# A nanobody against mL49: the CDR surface, residue by residue

## The target and the starting pose

The target was the large ribosomal subunit protein mL49 from Cypriniformes, the carps and their relatives, a component of the mitochondrial ribosome. The sequence used may be a single domain of it.

Target sequence: MNYIVTPPSLPYMIRRSRMHNVPVYSDIKHGNQHSTLLRKVEGDIWALNKDVKEFLLGLLGKEPPTQVNEVTGTIRIKGQFDKELKDWLLKKGF

The binder was a nanobody (VHH) of 122 residues.

Starting design: DVQLVESGGGSVQAGGSLRLSCAASGRTFFIITAAWFRQAPGKEREFVVAIRWVSRKTSYADSVKGRFTISVDNAKDTVYLQMNSLKPEDTAVYYCAAKVIDVYTHAKKEYWGLGTQVTVSS

Here is the predicted structure of the unmutated complex.
């Protein structure tokens, strides 16, 4: 299924952390390789991955690479976008 | 859908200052860029300044550099234009513009305010 039911019916859910925060984190490897992690994804994680790439394409003018882990419910995005994605998820109602 | 409402315009003597505000409201949007444009009578609309919402990177027209400052208040979805050392040639209707992303469709859309008059007397 490649379309989203409007308004806000989405094929995925993101659970808040135990501290009630949207579970978006910044990660740094080798002191300079930034990535952004989305965690606690339930439902169609590939639909969320598609939406993330489309949102960031609109924001940046380019699609950053992503990695999806269906087992852990995690999406890793190359680059530092934790603030943008957090704000975006809050506006989506998560 | 998204509304942009300018305020803070008025009349001022040359050398004076004014602060314009532009409040964005609506549902399900994420602001990418906010900008100010202006249009004097009989002239084409011209770019004044823009700011990228998240990075705060700014771009100013040469004619206003050093005199005008753009800023944002993320909590209020509001952009400001501080105008100092005003000159008669700054007289114009000032328009707020924003490029946004729909948070669900990811479509980019551009919205404009109705403008606010700034008049600078000699």
């Amino acid at each position: 299924m490649n379309y989203i039911v409007t308004p806000p019916s989405l094929p995925y859910m993101i659970r808040r952390s135990r501290m009630h925060n949207v579970p978006v984190y910044s990660d740094i490897k080798h002191g300079n390789q930034h990535s952004t992690l989305l965690r606690k994804v339930e439902g169609d994680i590939w639909a969320l991955n598609k939406d993330v790439k489309e949102f960031l394409l609109g924001l940046l003018g380019k699609e950053p690479p992503t990695q999806v882990n269906e087992v852990t419910g995690t999406i890793r995005i190359k680059g530092q976008f934790d603030k943008e994605l957090k704000d975006w998820l809050l506006k989506k109602g998560f | 859908d998204v509304q942009l409402v300018e305020s803070g315009g008025g009349s001022v003597q040359a050398g004076g200052s004014l602060r314009l505000s532009c409040a964005a409201s609506g549902r399900t949007f994420f602001i990418i860029t906010a900008a100010w444009f202006r249009q004097a009578p009989g002239k084409e609309r011209e770019f004044v300044v823009a700011i990228r919402w998240v990075s705060r990177k700014t771009s100013y027209a040469d004619s206003v550099k050093g005199r005008f400052t753009i800023s944002v208040d993320n909590a209020k979805d509001t952009v400001y234009l501080q105008m100092n050392s005003l000159k008669p040639e700054d007289t114009a209707v000032y328009y707020c513009a924003a490029k946004v992303i729909d948070v669900y469709t990811h479509a980019k859309k551009e919205y404009w305010g109705l403008g606010t008059q700034v008049t600078v007397s000699s």

Numbering runs sequentially along each chain, so nanobody positions do not follow an antibody numbering scheme. Every structure and every outcome on this page was computed, not measured in a laboratory.

In the starting pose, all three CDRs met a surface made mostly of target helices, with target loop residues P8 and L10 at one edge. In CDR1, the backbone of F29 hydrogen-bonded to target K91, while the F30 side chain lay against F55, E84 and D87. In CDR2, R52 hydrogen-bonded to the backbone of L59, and V54 sat against E84.

CDR3 supplied the rest. I101 nestled among F55, G58 and L59. V103 touched W88, K91 and K92, and its backbone hydrogen-bonded to W88 and K92. Y104 covered P8, L10 and K92 and hydrogen-bonded to the K92 backbone. H106 sat among D51, E54, F55 and W88, with a hydrogen bond to E54, and K108 rested on G58.

## CDR2 and CDR3: positions 52, 104 and 106

The first variant, R52Y/H106W, joined a CDR2 substitution to one in CDR3. It was predicted to destabilize the complex strongly, and the starting design remained the running best. R52 had held the L59 backbone, and H106 had occupied a partly acidic pocket beside D51 and E54. No reliable placement was predicted for the new side chains, so their contacts are unknown. Tryptophan's bulk may have been hard to fit at 106, but the pair does not show which substitution did the harm.

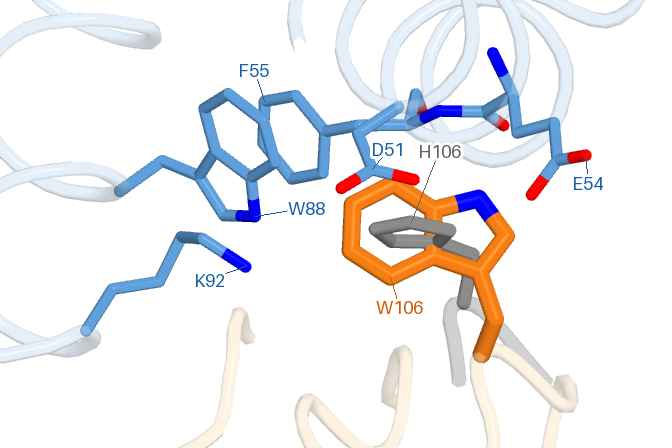
H106W, with the variant laid onto the earlier design's pose, near target D51, E54, F55, W88 and K92; the old side chain is gray, the new one orange and the target blue. Throughout, dashed lines are the polar contacts of just the one model drawn; the text counts only contacts that most of the models share.

Y104E put a negative charge where the tyrosine ring had covered P8, L10 and K92. This variant was expected to be a far weaker binder and was not carried forward. Glutamate might have been thought to suit the positive K92, yet it has no ring to lay over the proline and leucine, which is the likelier reason for the loss. The model gave no dependable position for it.

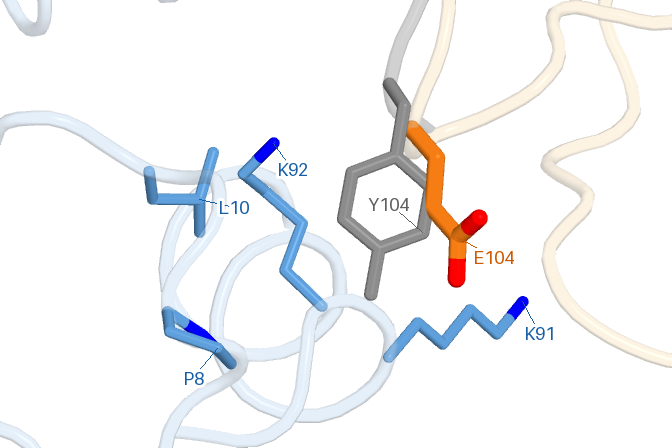
Y104E in CDR3, with target P8, L10, K91 and K92.

## CDR1 and CDR3: positions 29, 30, 104 and 106

F29Y/F30P changed two neighbors in CDR1. The complex was predicted to be strongly destabilized, and the starting design was kept. F29 had contributed a backbone hydrogen bond to K91, and F30 a broad ring against F55, E84 and D87. Proline is much smaller than phenylalanine, so lost coverage at 30 is a plausible cause. With no trustworthy pose and two substitutions, that remains a guess.

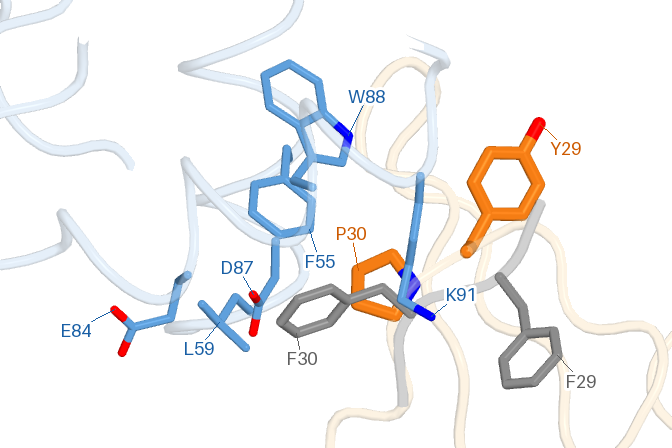
F29Y/F30P, laid onto the earlier design's pose, near target F55, L59, E84, D87, W88 and K91.

H106P tested position 106 alone. It, too, was expected to be a much weaker binder, leaving the running best unchanged. Histidine had both touched D51, E54, F55 and W88 and hydrogen-bonded to E54. Proline's side chain cannot form hydrogen bonds, which probably suits this acidic corner poorly, although the new contacts could not be modelled with confidence.

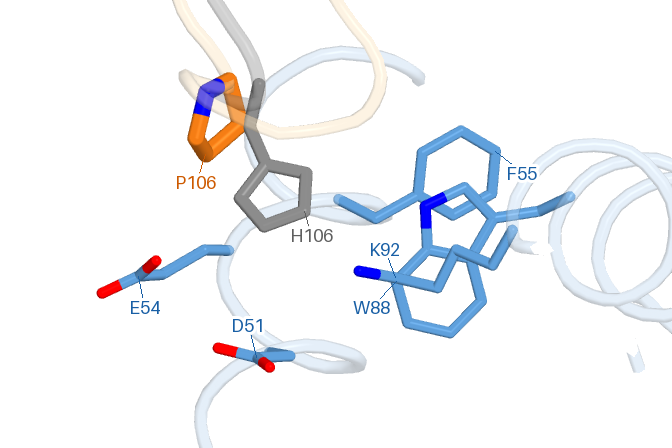
H106P in CDR3, with target D51, E54, F55, W88 and K92.

F29P/Y104N returned to CDR1 and CDR3 together. The variant was predicted to destabilize the complex, though less drastically than those before it, and it was set aside. P29 kept only a marginal touch on K91, without the backbone hydrogen bond. N104 hydrogen-bonded to K92 but no longer covered P8 or L10. Elsewhere, K108 gained a hydrogen bond to the G58 backbone, while R52 lost its bond to the L59 backbone. Asparagine is small and polar, so the lost nonpolar coverage may have counted, but the share due to each substitution is unknown.

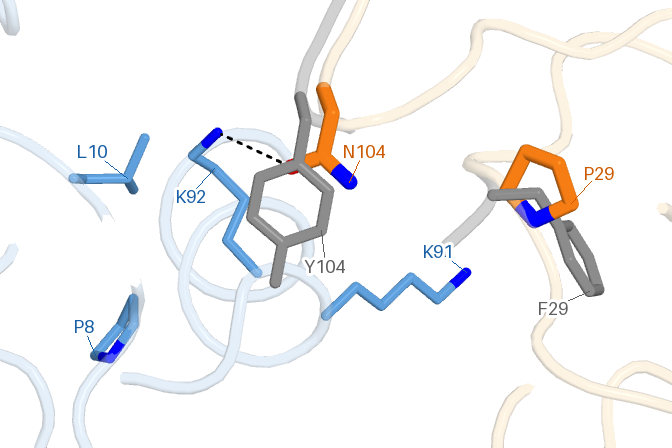
F29P/Y104N, with target P8, L10, K91 and K92.

Y104W/H106G enlarged one CDR3 side chain and removed another. This pair was expected to bind far more weakly, and the starting design stayed in place. W104 kept P8, L10 and K92 and added P7, though without the hydrogen bond to the K92 backbone. G106, having no side chain, held no lasting contact with the target, and the R52 hydrogen bond was lost as well. The emptied pocket at 106 is a reasonable suspect, but the pair cannot separate it from the tryptophan.

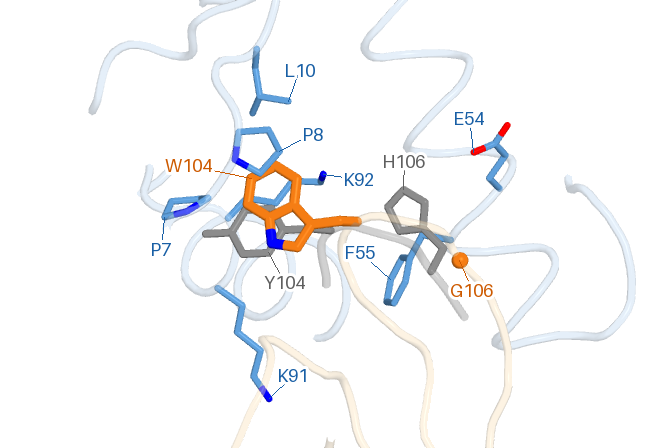
Y104W/H106G, with target P7, P8, L10, E54, F55, K91 and K92.

Y104L replaced the ring with a branched, nonpolar side chain. It was predicted to destabilize the complex, a plain rather than a large setback, and was not adopted. L104 found no stable partner on the target. F30 and V54 both gained L59, but R52 lost its hydrogen bond, V103 its backbone bond to W88, and H106 its contact with F55. Leucine is nonpolar but not aromatic, which suggests that this spot favors a ring.

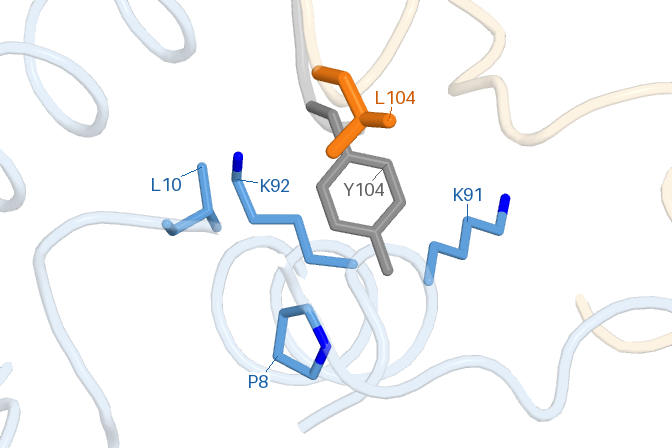
Y104L in CDR3, with target P8, L10, K91 and K92.

## CDR1 and CDR2: positions 32 and 54

I32M/V54W altered one residue in each of these loops. The variant was predicted to stabilize the complex and became the running best. At 32, isoleucine and methionine alike made only slight contact with G58 and L59. At 54, valine had reached E84 alone, whereas tryptophan spread over K83, E84 and D87. F30 also gained L59, while R52 lost its hydrogen bond to the L59 backbone. Tryptophan's larger surface is the likelier source of the gain, although I32M was never tried without it.

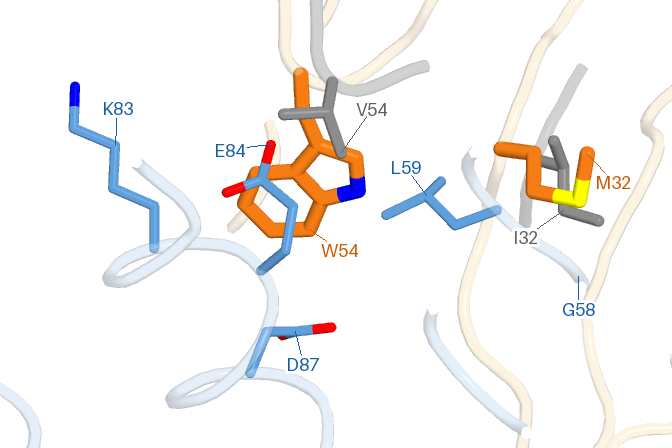
I32M/V54W, with target G58, L59, K83, E84 and D87.

## CDR3: positions 106 and 104

H106R was built on that new running best, in which H106 touched D51, E54 and F55 and still hydrogen-bonded to E54. The arginine variant was expected to be a far weaker binder and was dropped. Its positive charge should have been welcome beside D51 and E54, so charge does not account for the result. No firm pose was available to explain it either.

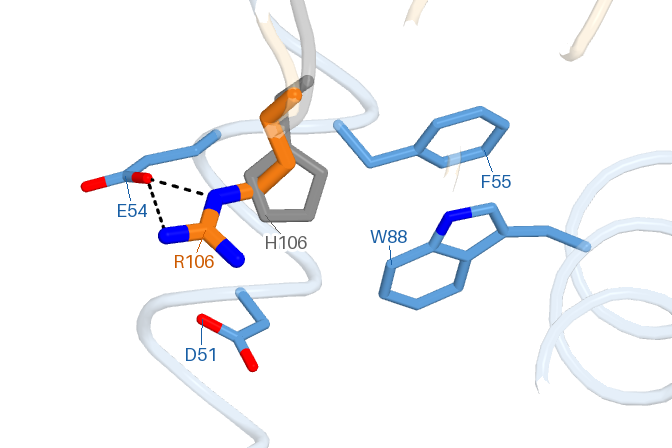
H106R in CDR3, with target D51, E54, F55 and W88.

Y104F differed from the running best by a single hydroxyl group. It was predicted to stabilize the complex and became the new running best. The tyrosine's hydrogen bond to the K92 backbone disappeared, but F104 kept P8, L10 and K92 and added P7. A fully nonpolar ring probably suits the two prolines and the leucine better than one carrying a polar group.

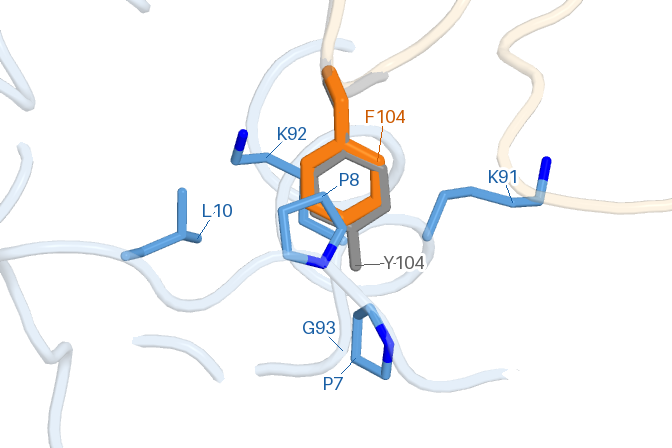
Y104F in CDR3, with target P7, P8, L10, K91, K92 and G93.

F104W set a larger aromatic at the same place, this time with no second substitution. It was predicted to destabilize the complex strongly, and F104 was retained. W104 still met P7, L10 and K92 but lost P8. The lost contact looks too small to explain so large a drop. Tryptophan may simply be too big here.

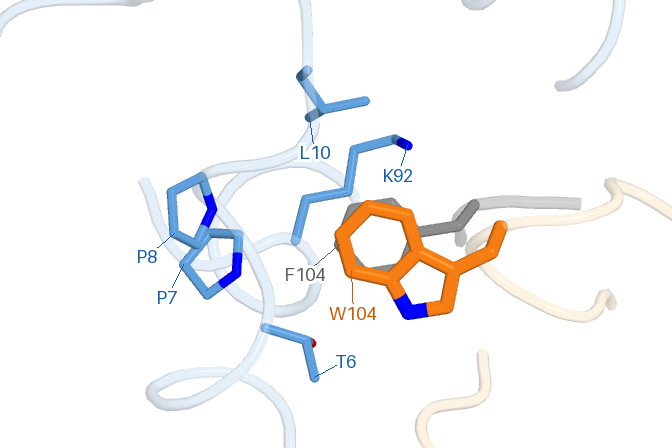
F104W in CDR3, with target T6, P7, P8, L10 and K92.

F104M exchanged the ring for a flexible, nonpolar chain. The variant was expected to be a weaker binder, a plain loss, and the running best stood. M104 held L10 and K92 but let go of both P7 and P8, and the V103 backbone lost its hydrogen bond to W88. As with leucine, a nonpolar side chain without a ring seems to have covered this edge less well.

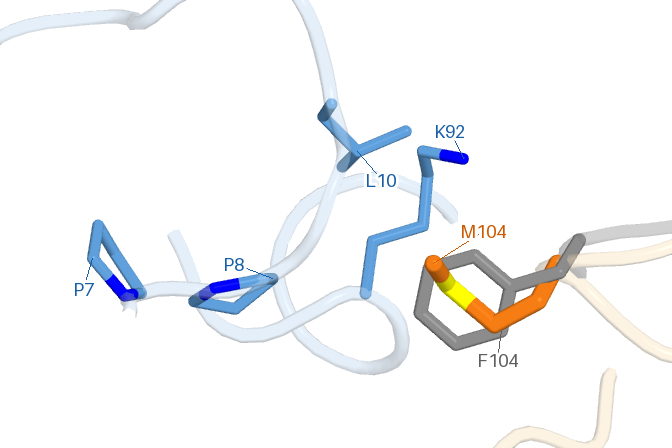
F104M in CDR3, with target P7, P8, L10 and K92.

## CDR2, CDR3 and CDR1: positions 54, 103, 104, 30 and 101

W54D placed an acidic residue where tryptophan had lain across K83, E84 and D87. It was predicted to be severely destabilizing and went no further. Aspartate is small and negatively charged, so repulsion from E84 and D87 is a likely contributor, though the model could not settle on a pose.

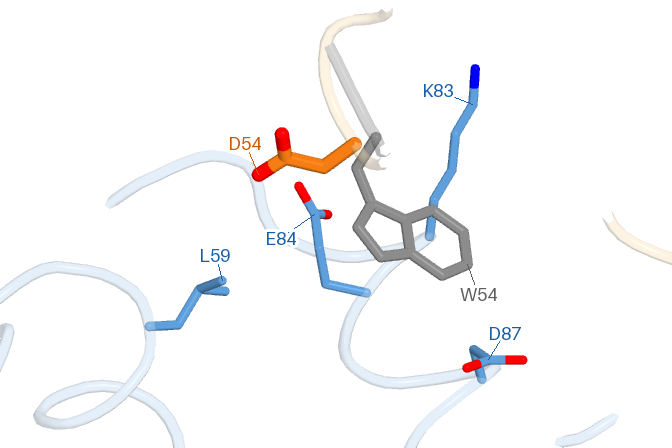
W54D, laid onto the earlier design's pose, near target L59, K83, E84 and D87.

V103L/F104V changed two adjacent CDR3 residues. This variant was expected to bind much more weakly, so the running best was unchanged. V103 had touched W88, K91 and K92 and made backbone hydrogen bonds to W88 and K92, while F104 had covered P7, P8, L10 and K92. Valine at 104 is smaller than phenylalanine and has no ring, which may have cost coverage. The contribution of V103L is unknown, and no new contacts could be assigned.

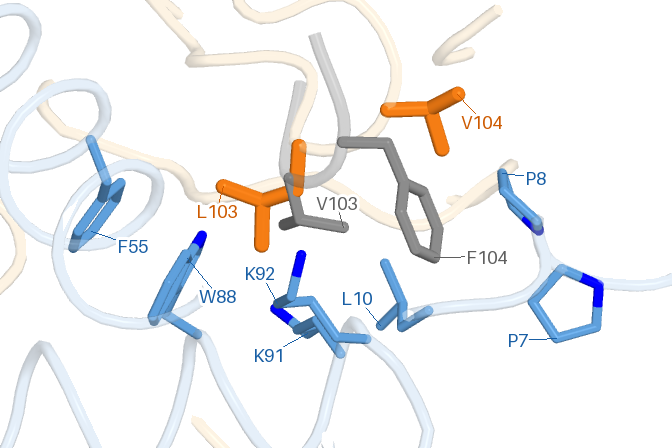
V103L/F104V, laid onto the earlier design's pose, near target P7, P8, L10, F55, W88, K91 and K92.

F30M replaced a CDR1 ring with methionine. It was predicted to stabilize the complex and became the running best. M30 touched the same residues as F30 had: F55, L59, E84, D87 and W88. The visible gain lay next door, where W54 added L59 and L60. H106 lost its hydrogen bond to E54. Methionine's flexibility may have let the neighboring tryptophan settle more fully, but the contacts only hint at this.

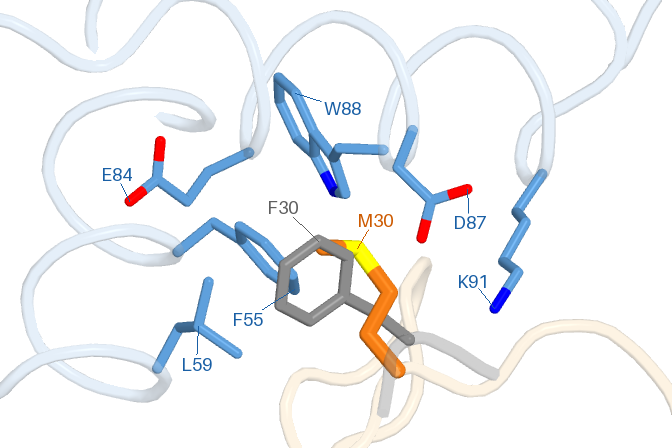
F30M in CDR1, with target F55, L59, E84, D87, W88 and K91.

I101Y/V103W introduced two large aromatics into the middle of CDR3. The pair was predicted to destabilize the complex strongly and was rejected. I101 had fitted among F55, G58 and L59, and V103 against W88, K91 and K92 with its two backbone hydrogen bonds. Crowding is a fair inference, since both replacements are much larger, but no reliable pose supports it and neither was tried alone.

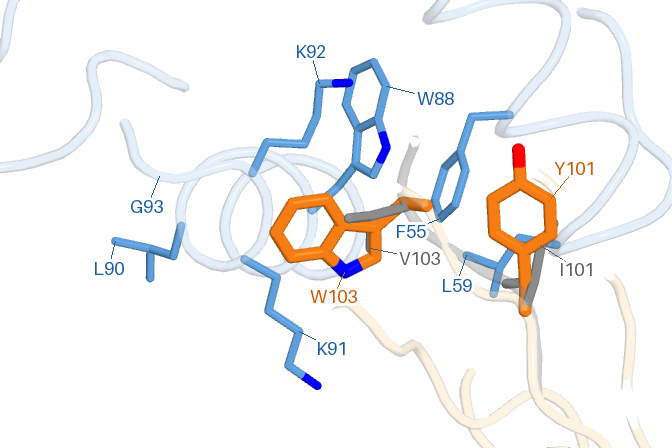
I101Y/V103W, laid onto the earlier design's pose, near target F55, L59, W88, L90, K91, K92 and G93.

F104R brought a positive charge to the edge formed by P8 and K92, the residues F104 touched in this running best. It was expected to be a far weaker binder and was not carried forward. R104 had only a glancing contact with K92, and M30's new contact with K91 did not make up for it. Repulsion between arginine and the like-charged lysine probably contributed.

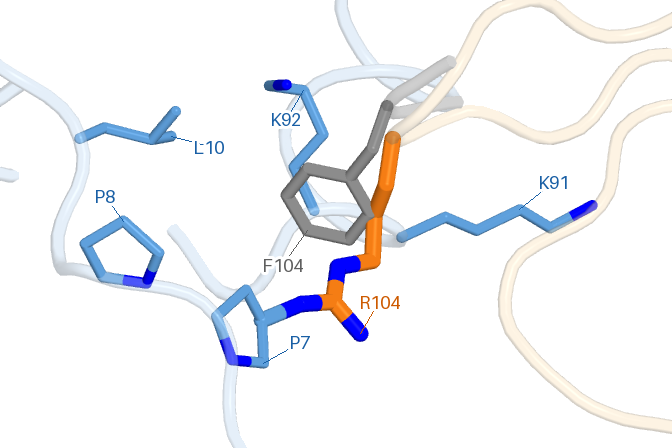
F104R in CDR3, with target P7, P8, L10, K91 and K92.

## The resulting interface

The overall best was therefore the F30M variant, which carried I32M, V54W, Y104F and F30M together. Compared with the starting design, it was predicted to stabilize the complex by a large margin.

Final design: DVQLVESGGGSVQAGGSLRLSCAASGRTFMIMTAAWFRQAPGKEREFVVAIRWWSRKTSYADSVKGRFTISVDNAKDTVYLQMNSLKPEDTAVYYCAAKVIDVFTHAKKEYWGLGTQVTVSS

In its modelled pose, M32 rested on L59, and W54 reached L59, L60, K83, E84 and D87. The F29 backbone kept its hydrogen bond to K91, and framework residue D77 formed a salt bridge with the same lysine. I101, V103 and K108 kept their starting contacts, F104 covered P8 and K92, and H106 touched E54 and F55.

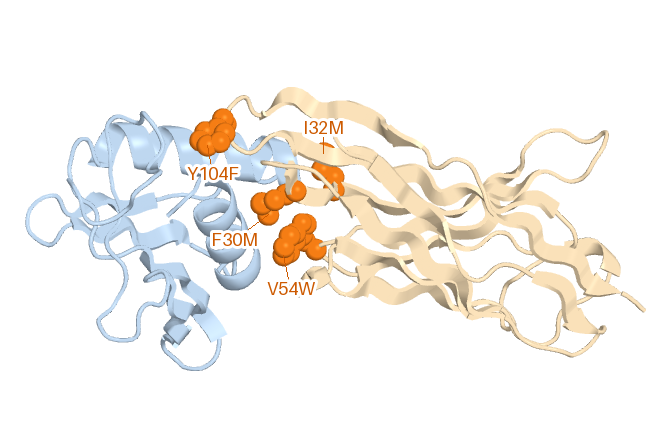
The whole final complex, with the target pale blue, the binder pale orange and the side chains that differ from the start shown as orange spheres.

## What this face of mL49 wants from a binder

The predictions favor a largely nonpolar, closely fitted surface. Position 104 is the clearest case: it wants a phenylalanine-sized ring against the target's P8 and K92. Tyrosine served less well, leucine and methionine lost ground, and tryptophan fared much worse. Either charge, glutamate or arginine, was strongly unfavorable.

Position 54 favors a broad side chain. Tryptophan did well there, although it arrived with I32M, and an acidic residue beside E84 and D87 is best avoided. At position 30, methionine was preferred to phenylalanine. Proline looked poor, but only in company with F29Y.

Position 106 appears to want histidine itself. Proline and arginine each failed alone, and tryptophan and glycine failed in pairs. Its hydrogen bond to E54 seems dispensable, since the final design did without it. The R52 hydrogen bond to the L59 backbone likewise vanished when V54W and I32M brought a predicted gain.

Positions 101 and 103 are best left as compact isoleucine and valine, a cautious reading because they were changed only in combinations. The same caution covers F29, whose backbone bond to K91 persisted in the best design. Across this face, the predictions favor fit over sheer size, and nonpolar contact at the proline edge over added charge.